Scientist: The target is a DUF429 domain-containing protein, with this sequence: MKVIGIDLAGKPKNPTGVYILNKEKRGLVLYTDEEILEVVRRENPDLIAIDAPFQMPKSGWWRDSDLALKKAGFRPLSPKFPGMQPLVRRAERLLKLLKPYRVIEVFPRATEKILGLQKAERANQHIYDAMLCALTGKAYLEGKYRALGKQRIIIPL

The starting minibinder is: MPPFSAEDPDDMRKFKKLMGEFFDSMDDQGIEELDDWLAKNRQEMKDALKAQFPLESERELFLTLAKKYFKEVQAQ

Modelled complex:
Amino acid sequence: MKVIGIDLAGKPKNPTGVYILNKEKRGLVLYTDEEILEVVRRENPDLIAIDAPFQMPKSGWWRDSDLALKKAGFRPLSPKFPGMQPLVRRAERLLKLLKPYRVIEVFPRATEKILGLQKAERANQHIYDAMLCALTGKAYLEGKYRALGKQRIIIPL
Amino acid sequence: MPPFSAEDPDDMRKFKKLMGEFFDSMDDQGIEELDDWLAKNRQEMKDALKAQFPLESERELFLTLAKKYFKEVQAQ
Repeated sequence: MKVIGIDLAGKPKNPTGVYILNKEKRGLVLYTDEEILEVVRRENPDLIAIDAPFQMPKSGWWRDSDLALKKAGFRPLSPKFPGMQPLVRRAERLLKLLKPYRVIEVFPRATEKILGLQKAERANQHIYDAMLCALTGKAYLEGKYRALGKQRIIIPL
Repeated sequence: MPPFSAEDPDDMRKFKKLMGEFFDSMDDQGIEELDDWLAKNRQEMKDALKAQFPLESERELFLTLAKKYFKEVQAQ
């Protein structure tokens, strides 16, 4: 079982965390979509877990899944909040390029709280957040998860 | 759910991530000053803040932190 977790940045000039979860664990900081795709194709994962909205809401400020996260006690950012739109656009493009891999949307702050994890002081924040995404993907493959709302944001049990 | 707080580490982590992407958006528009961006995008920001933060105090805090953080980034 190999899971890739991605803490996606809205723009290639900003660091994206990538975490490869298997017997040997590896964290990377990448920038471009080409770099991300190269790692994915090289590793050939069973699942990819991404921290980014996969679409804009059809109306209003919130997707059904964002509202489900709020009801569950978390504080997501609206996909329409200024600064979030480049992230959503990038995620949409990346999803097309990642076919036919299995990709899920995750919310790593929920994973951190539910699993009782915290980042080591010296650890890279982007890699740590990508690790949380990968752990959520692992929980998903093990059947130990909830899918929140119509957009199916995955959190662990 | 408690309101947004500068003393909550989770709230501050999300704030800083959002501000990085926000300042990149300003740079993409060729806008060098936060106040100029806010003036150009006044209604959009007002609507976004109301949607994101239910309390006026939260919205005021967010803007205060954004202006403070913007000055800190520019001083580097």

Colleague: All the structures are predicted, and every judgment about binding is computed from them rather than measured.

Scientist: Binder K17, in helix 1, forms salt bridges with target D7 and D51. What does K17Q do?

Colleague: Predicted affinity is lower, so we keep K17. The variant cannot be placed reliably on the target, which leaves its contacts unknown. Those acidic residues probably need a positive partner, and glutamine is neutral.

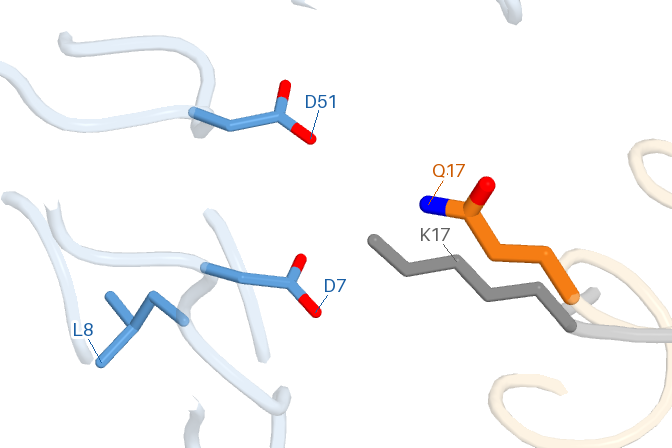
K17Q is overlaid on the earlier design's pose near target D7, L8 and D51, with the old side chain gray, the new one orange and target residues blue. Only one of the repeated predictions is pictured each time, with dashes for its possible hydrogen bonds; the text follows the consensus of the predictions, so the two can differ.

Scientist: In helix 3, binder F62 rests against target F81. How does F62Y fare?

Colleague: It is disfavored by the calculation, and F62 stays. The bound arrangement is uncertain, but the added hydroxyl may be costly to bury in nonpolar surroundings.

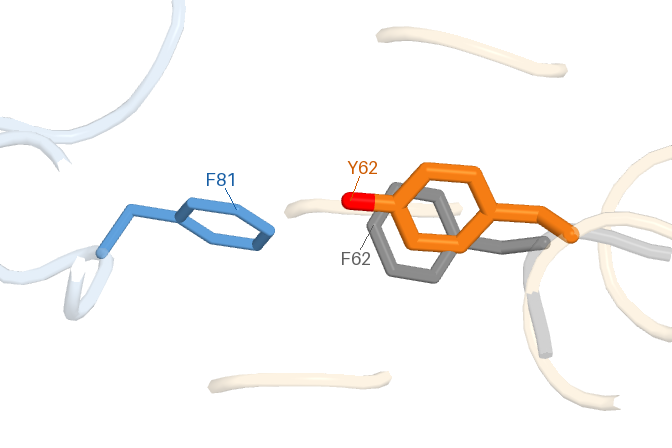
F62Y is shown beside target F81.

Scientist: Binder Q52, in helix 2, hydrogen-bonds to the target backbone at P76 and S78 and touches L77 and F81. What about Q52M?

Colleague: Predicted binding is reduced, so Q52 remains. No dependable model of the complex emerges. Methionine is similar in length but has no amide, so it presumably forfeits those hydrogen bonds.

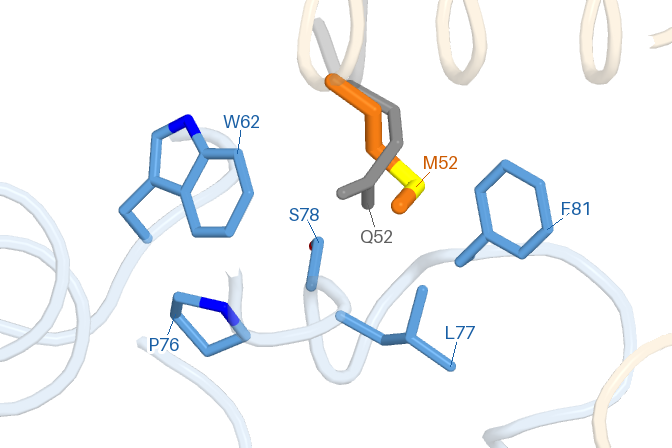
Q52M appears with target W62, P76, L77, S78 and F81.

Scientist: Binder E21, in helix 1, lies against target G83. What happens with E21F?

Colleague: The modelled interaction gets much stronger, and this becomes the working design. F21 still meets target G83 and also reaches L77, M84 and L87. The ring likely fills a hydrophobic patch poorly suited to a carboxylate, which prefers to stay hydrated.

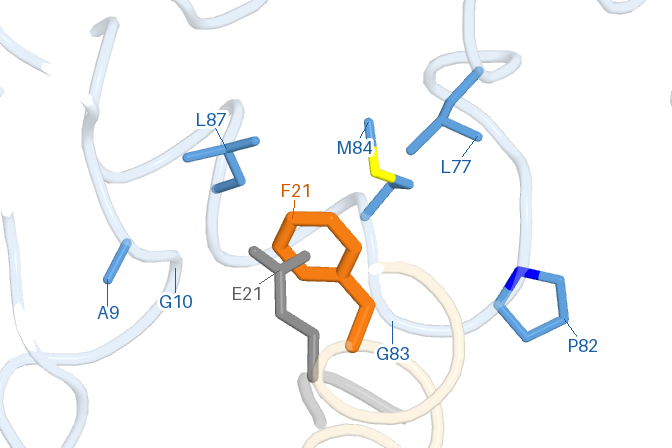
E21F is shown among target residues including L77, G83, M84 and L87.

Scientist: A turn further along, binder S25 only grazes target P82 and G83. Does S25T matter?

Colleague: Predicted binding is essentially unchanged, and we keep serine. Threonine just brushes target G83. Binder Q52 gains contact with target W62, while binder F21 loses target L77 and L87. The extra methyl seems to find little to grip.

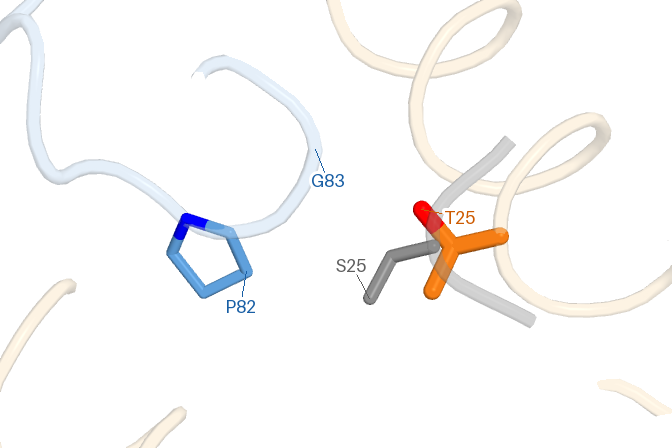
S25T is drawn near target P82 and G83.

Scientist: Binder D11, in helix 1, makes a salt bridge with target R75. And D11Q?

Colleague: That change is predicted to destabilize the complex, so it is dropped. Glutamine still touches target R75, but the salt bridge is gone, which is the likely cost. Binder M1 also loses target G73 and F74, and binder K14 stops packing against R75.

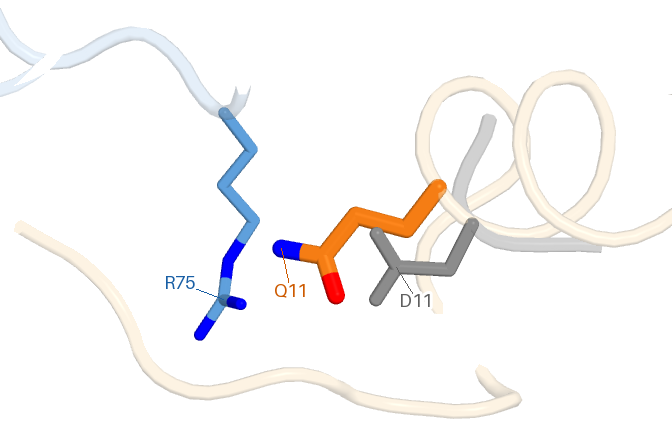
D11Q is shown next to target R75.

Scientist: Back at binder Q52, with its hydrogen bonds to target P76 and S78 and its packing on L77 and F81, what does Q52L give?

Colleague: Predicted affinity is far lower, and glutamine stays. Leucine touches target W62 and F81, but the hydrogen bonds vanish. Binder E58 also loses its salt bridge to target R75, and binder F62 its packing on F81. Together with methionine, this suggests that hydrophobic contact cannot replace the amide's bonds to the backbone.

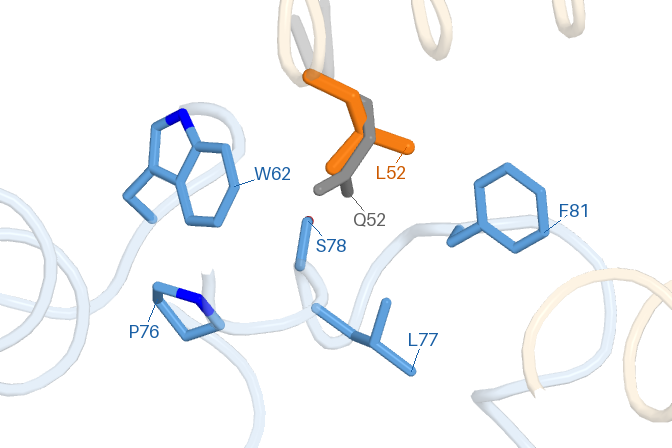
Q52L appears among target W62, P76, L77, S78 and F81.

Scientist: Binder R13, in helix 1, sits close to target R109, another positive charge. How about R13S?

Colleague: The calculation shows no real preference, so R13 is retained. Serine hardly reaches target R109. Binder Q52 picks up target W62, and binder F21 loses target L77. Any repulsion between the arginines may be too mild to matter.

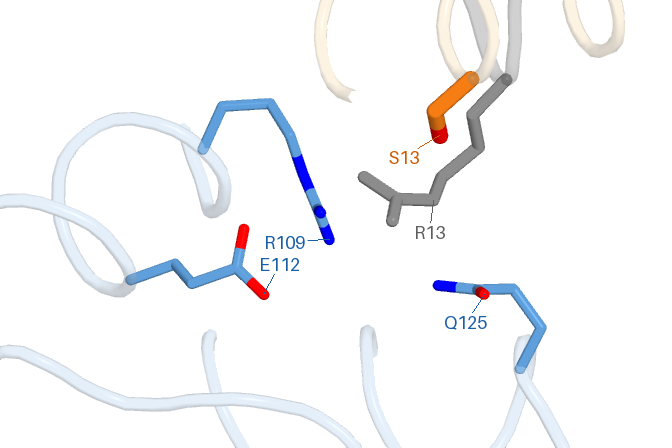
R13S is shown with target R109, E112 and Q125.

Scientist: Binder F4, in the opening loop, makes only glancing contact with target R75. What follows from F4E?

Colleague: The modelled interaction gets weaker, and we keep F4. Glutamate finds no lasting partner, despite the nearby arginine. Binder M1 loses target G73 and F74, and binder P2 loses its backbone hydrogen bond to R75. The phenylalanine may help hold this loop in place.

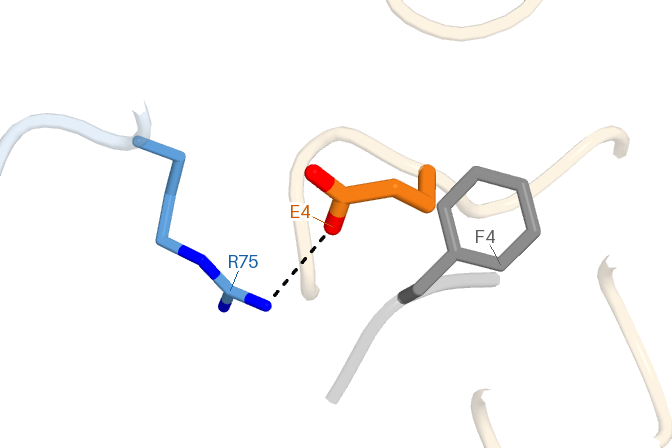
F4E is drawn with target R75.

Scientist: Binder L49, in helix 2, packs against target F81. What does L49Y do?

Colleague: It is strongly disfavored by the calculation, so leucine stays. Tyrosine still contacts target F81, though binder F62 no longer does. The contacts hardly explain so large a drop; perhaps the bigger, more polar side chain disturbs packing between the binder's helices.

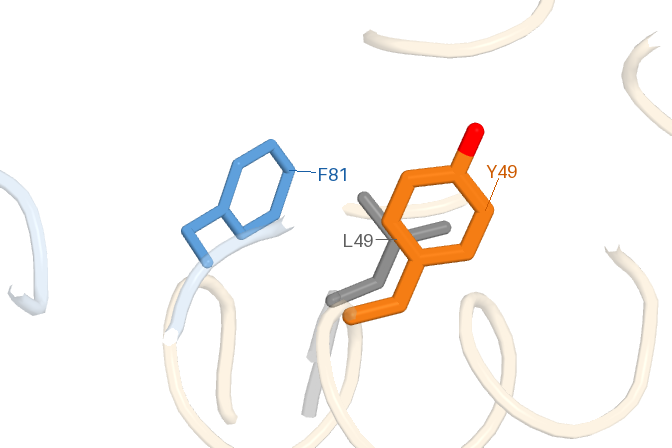
L49Y is shown beside target F81.

Scientist: Binder K14, in helix 1, hydrogen-bonds to the backbone of target R75 and lies against R75 and L77. What about K14F?

Colleague: Predicted binding is improved, and K14F joins E21F in the working design. The ring gives up the hydrogen bond but still packs on target R75 and L77. Binder F4, S25 and Q52 gain contact with target R75, P82 and W62 respectively, while binder Q52 and F62 lose target F81. A ring probably suits the leucine and the arginine's flank better than a second positive charge does.

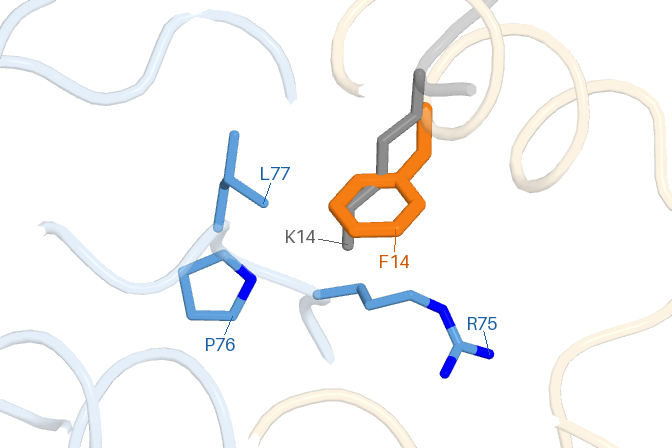
K14F appears with target R75, P76 and L77.

Scientist: Binder P2, in the opening loop, hydrogen-bonds through its backbone to target R75. How does P2V compare?

Colleague: Predicted affinity is about the same, so proline remains. Valine keeps that bond, plausibly because it does not involve the side chain. Binder M1 trades target G73 for K70, and binder E58 loses its salt bridge to target R75.

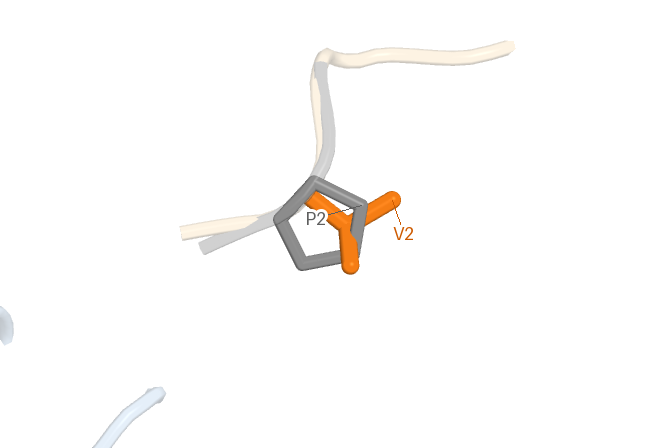
P2V is shown with no target residue near enough to draw.

Scientist: Binder F22, in helix 1, only skims target P82. What happens with F22N?

Colleague: Predicted binding is sharply reduced, and the variant is set aside. Asparagine touches target F81 and hydrogen-bonds to the backbone of G83. Binder M45 and L49 gain packing on F81, and M45 on P82, but binder S25, W37 and A48 all lose P82. A polar group here may unsettle the hydrophobic cluster at a cost the new bond cannot repay.

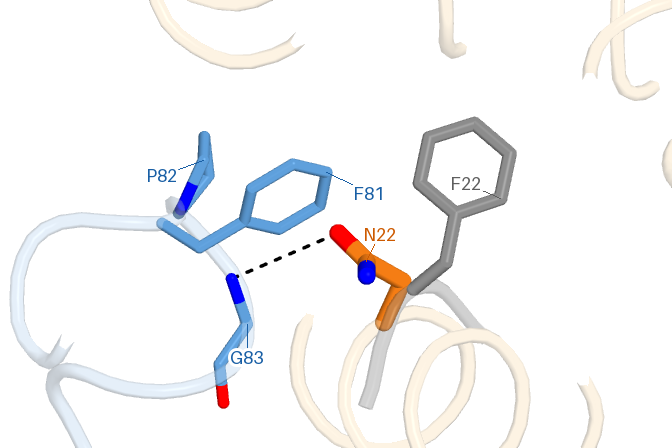
F22N is drawn near target F81, P82 and G83.

Scientist: With F14 in place, binder D11 still forms its salt bridge to target R75. What does D11Q do in this setting?

Colleague: Again the modelled interaction gets weaker, so D11 stays. Glutamine scarcely meets target R75, and binder F4 stops packing there. A loss in both settings suggests that the negative charge itself matters.

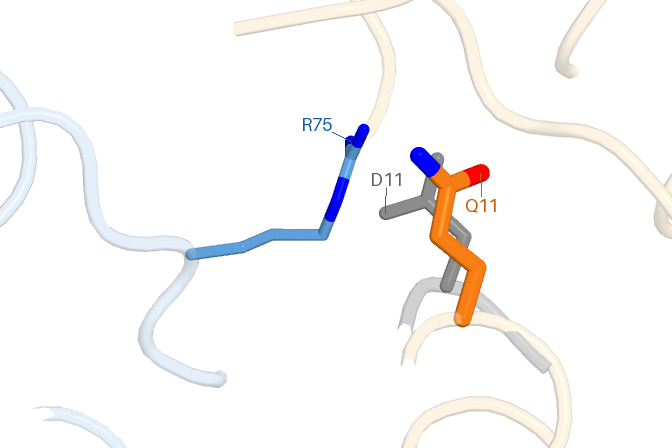
D11Q is shown with target R75.

Scientist: And F22I, where the binder's phenylalanine has that faint contact with target P82?

Colleague: It is predicted to stabilize the complex, and the working design takes it on. Isoleucine packs against target F81, as binder M45 now does, and binder F14 reaches target P76. Binder F4 loses its packing and E58 its salt bridge at target R75, while binder S25 loses target P82. Given the asparagine result, this site seems to favor a side chain that is compact but still hydrophobic.

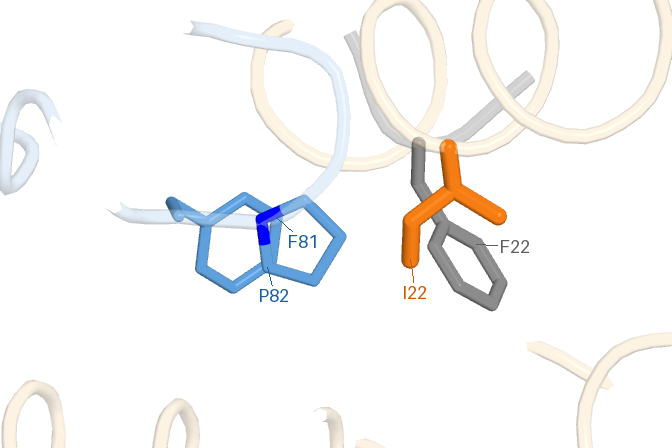
F22I appears beside target F81 and P82.

Scientist: Binder F62 now has only marginal contact with target F81. What about F62L?

Colleague: The modelled interaction holds roughly steady, and we keep F62. Leucine makes no consistent target contact. Since tyrosine is disfavored in the starting design, nonpolar character may count for more here than touching the target.

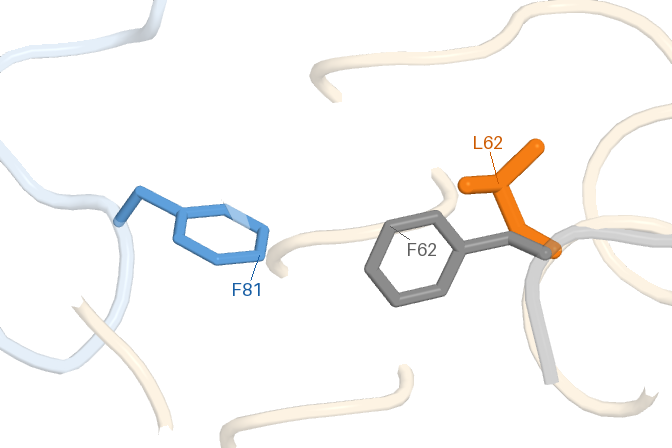
F62L is drawn with target F81.

Scientist: Binder F21 sits against target L77, G83, M84 and L87. How does F21Y fare?

Colleague: Predicted binding is about unchanged, so F21 remains. Tyrosine meets the same target residues, suggesting that the ring does the work and the hydroxyl is tolerated.

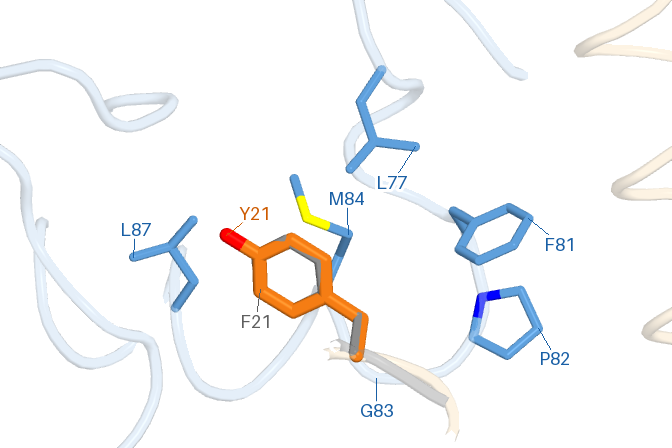
F21Y is shown among target residues including L77, G83, M84 and L87.

Scientist: Which design ranks best overall?

Colleague: The working design with E21F/K14F/F22I, whose predicted affinity is far higher than the starting design's. Its sequence is: MPPFSAEDPDDMRFFKKLMGFIFDSMDDQGIEELDDWLAKNRQEMKDALKAQFPLESERELFLTLAKKYFKEVQAQ

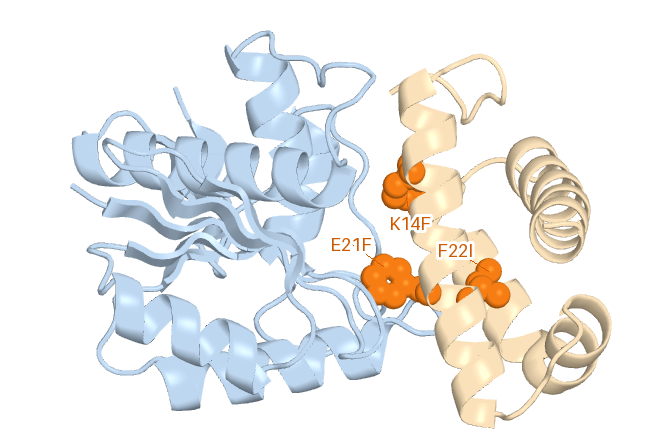
The whole final complex shows the target in pale blue and the binder in pale orange, with side chains that differ from the start as orange spheres.

Scientist: So what does this target want from a binder?

Colleague: The predictions favor hydrophobic coverage of the target's stretch from R75 to L87. On the binder, that means phenylalanine at 14 against target R75, P76 and L77, phenylalanine or tyrosine at 21 against target L77, G83, M84 and L87, and isoleucine at 22 against target F81.

They also favor keeping specific polar partners: binder D11 for target R75, binder K17 for target D51, and the amide of binder Q52 for the target backbone at P76 and S78. The changes at binder positions 2, 13 and 25 make little computed difference.

The calculation argues against neutralizing binder 11 or 17, making 52 hydrophobic, or placing asparagine at 22, glutamate at 4, or tyrosine at 49 or 62. Even a binder residue that hardly meets the target can matter to predicted binding, probably by positioning its neighbors.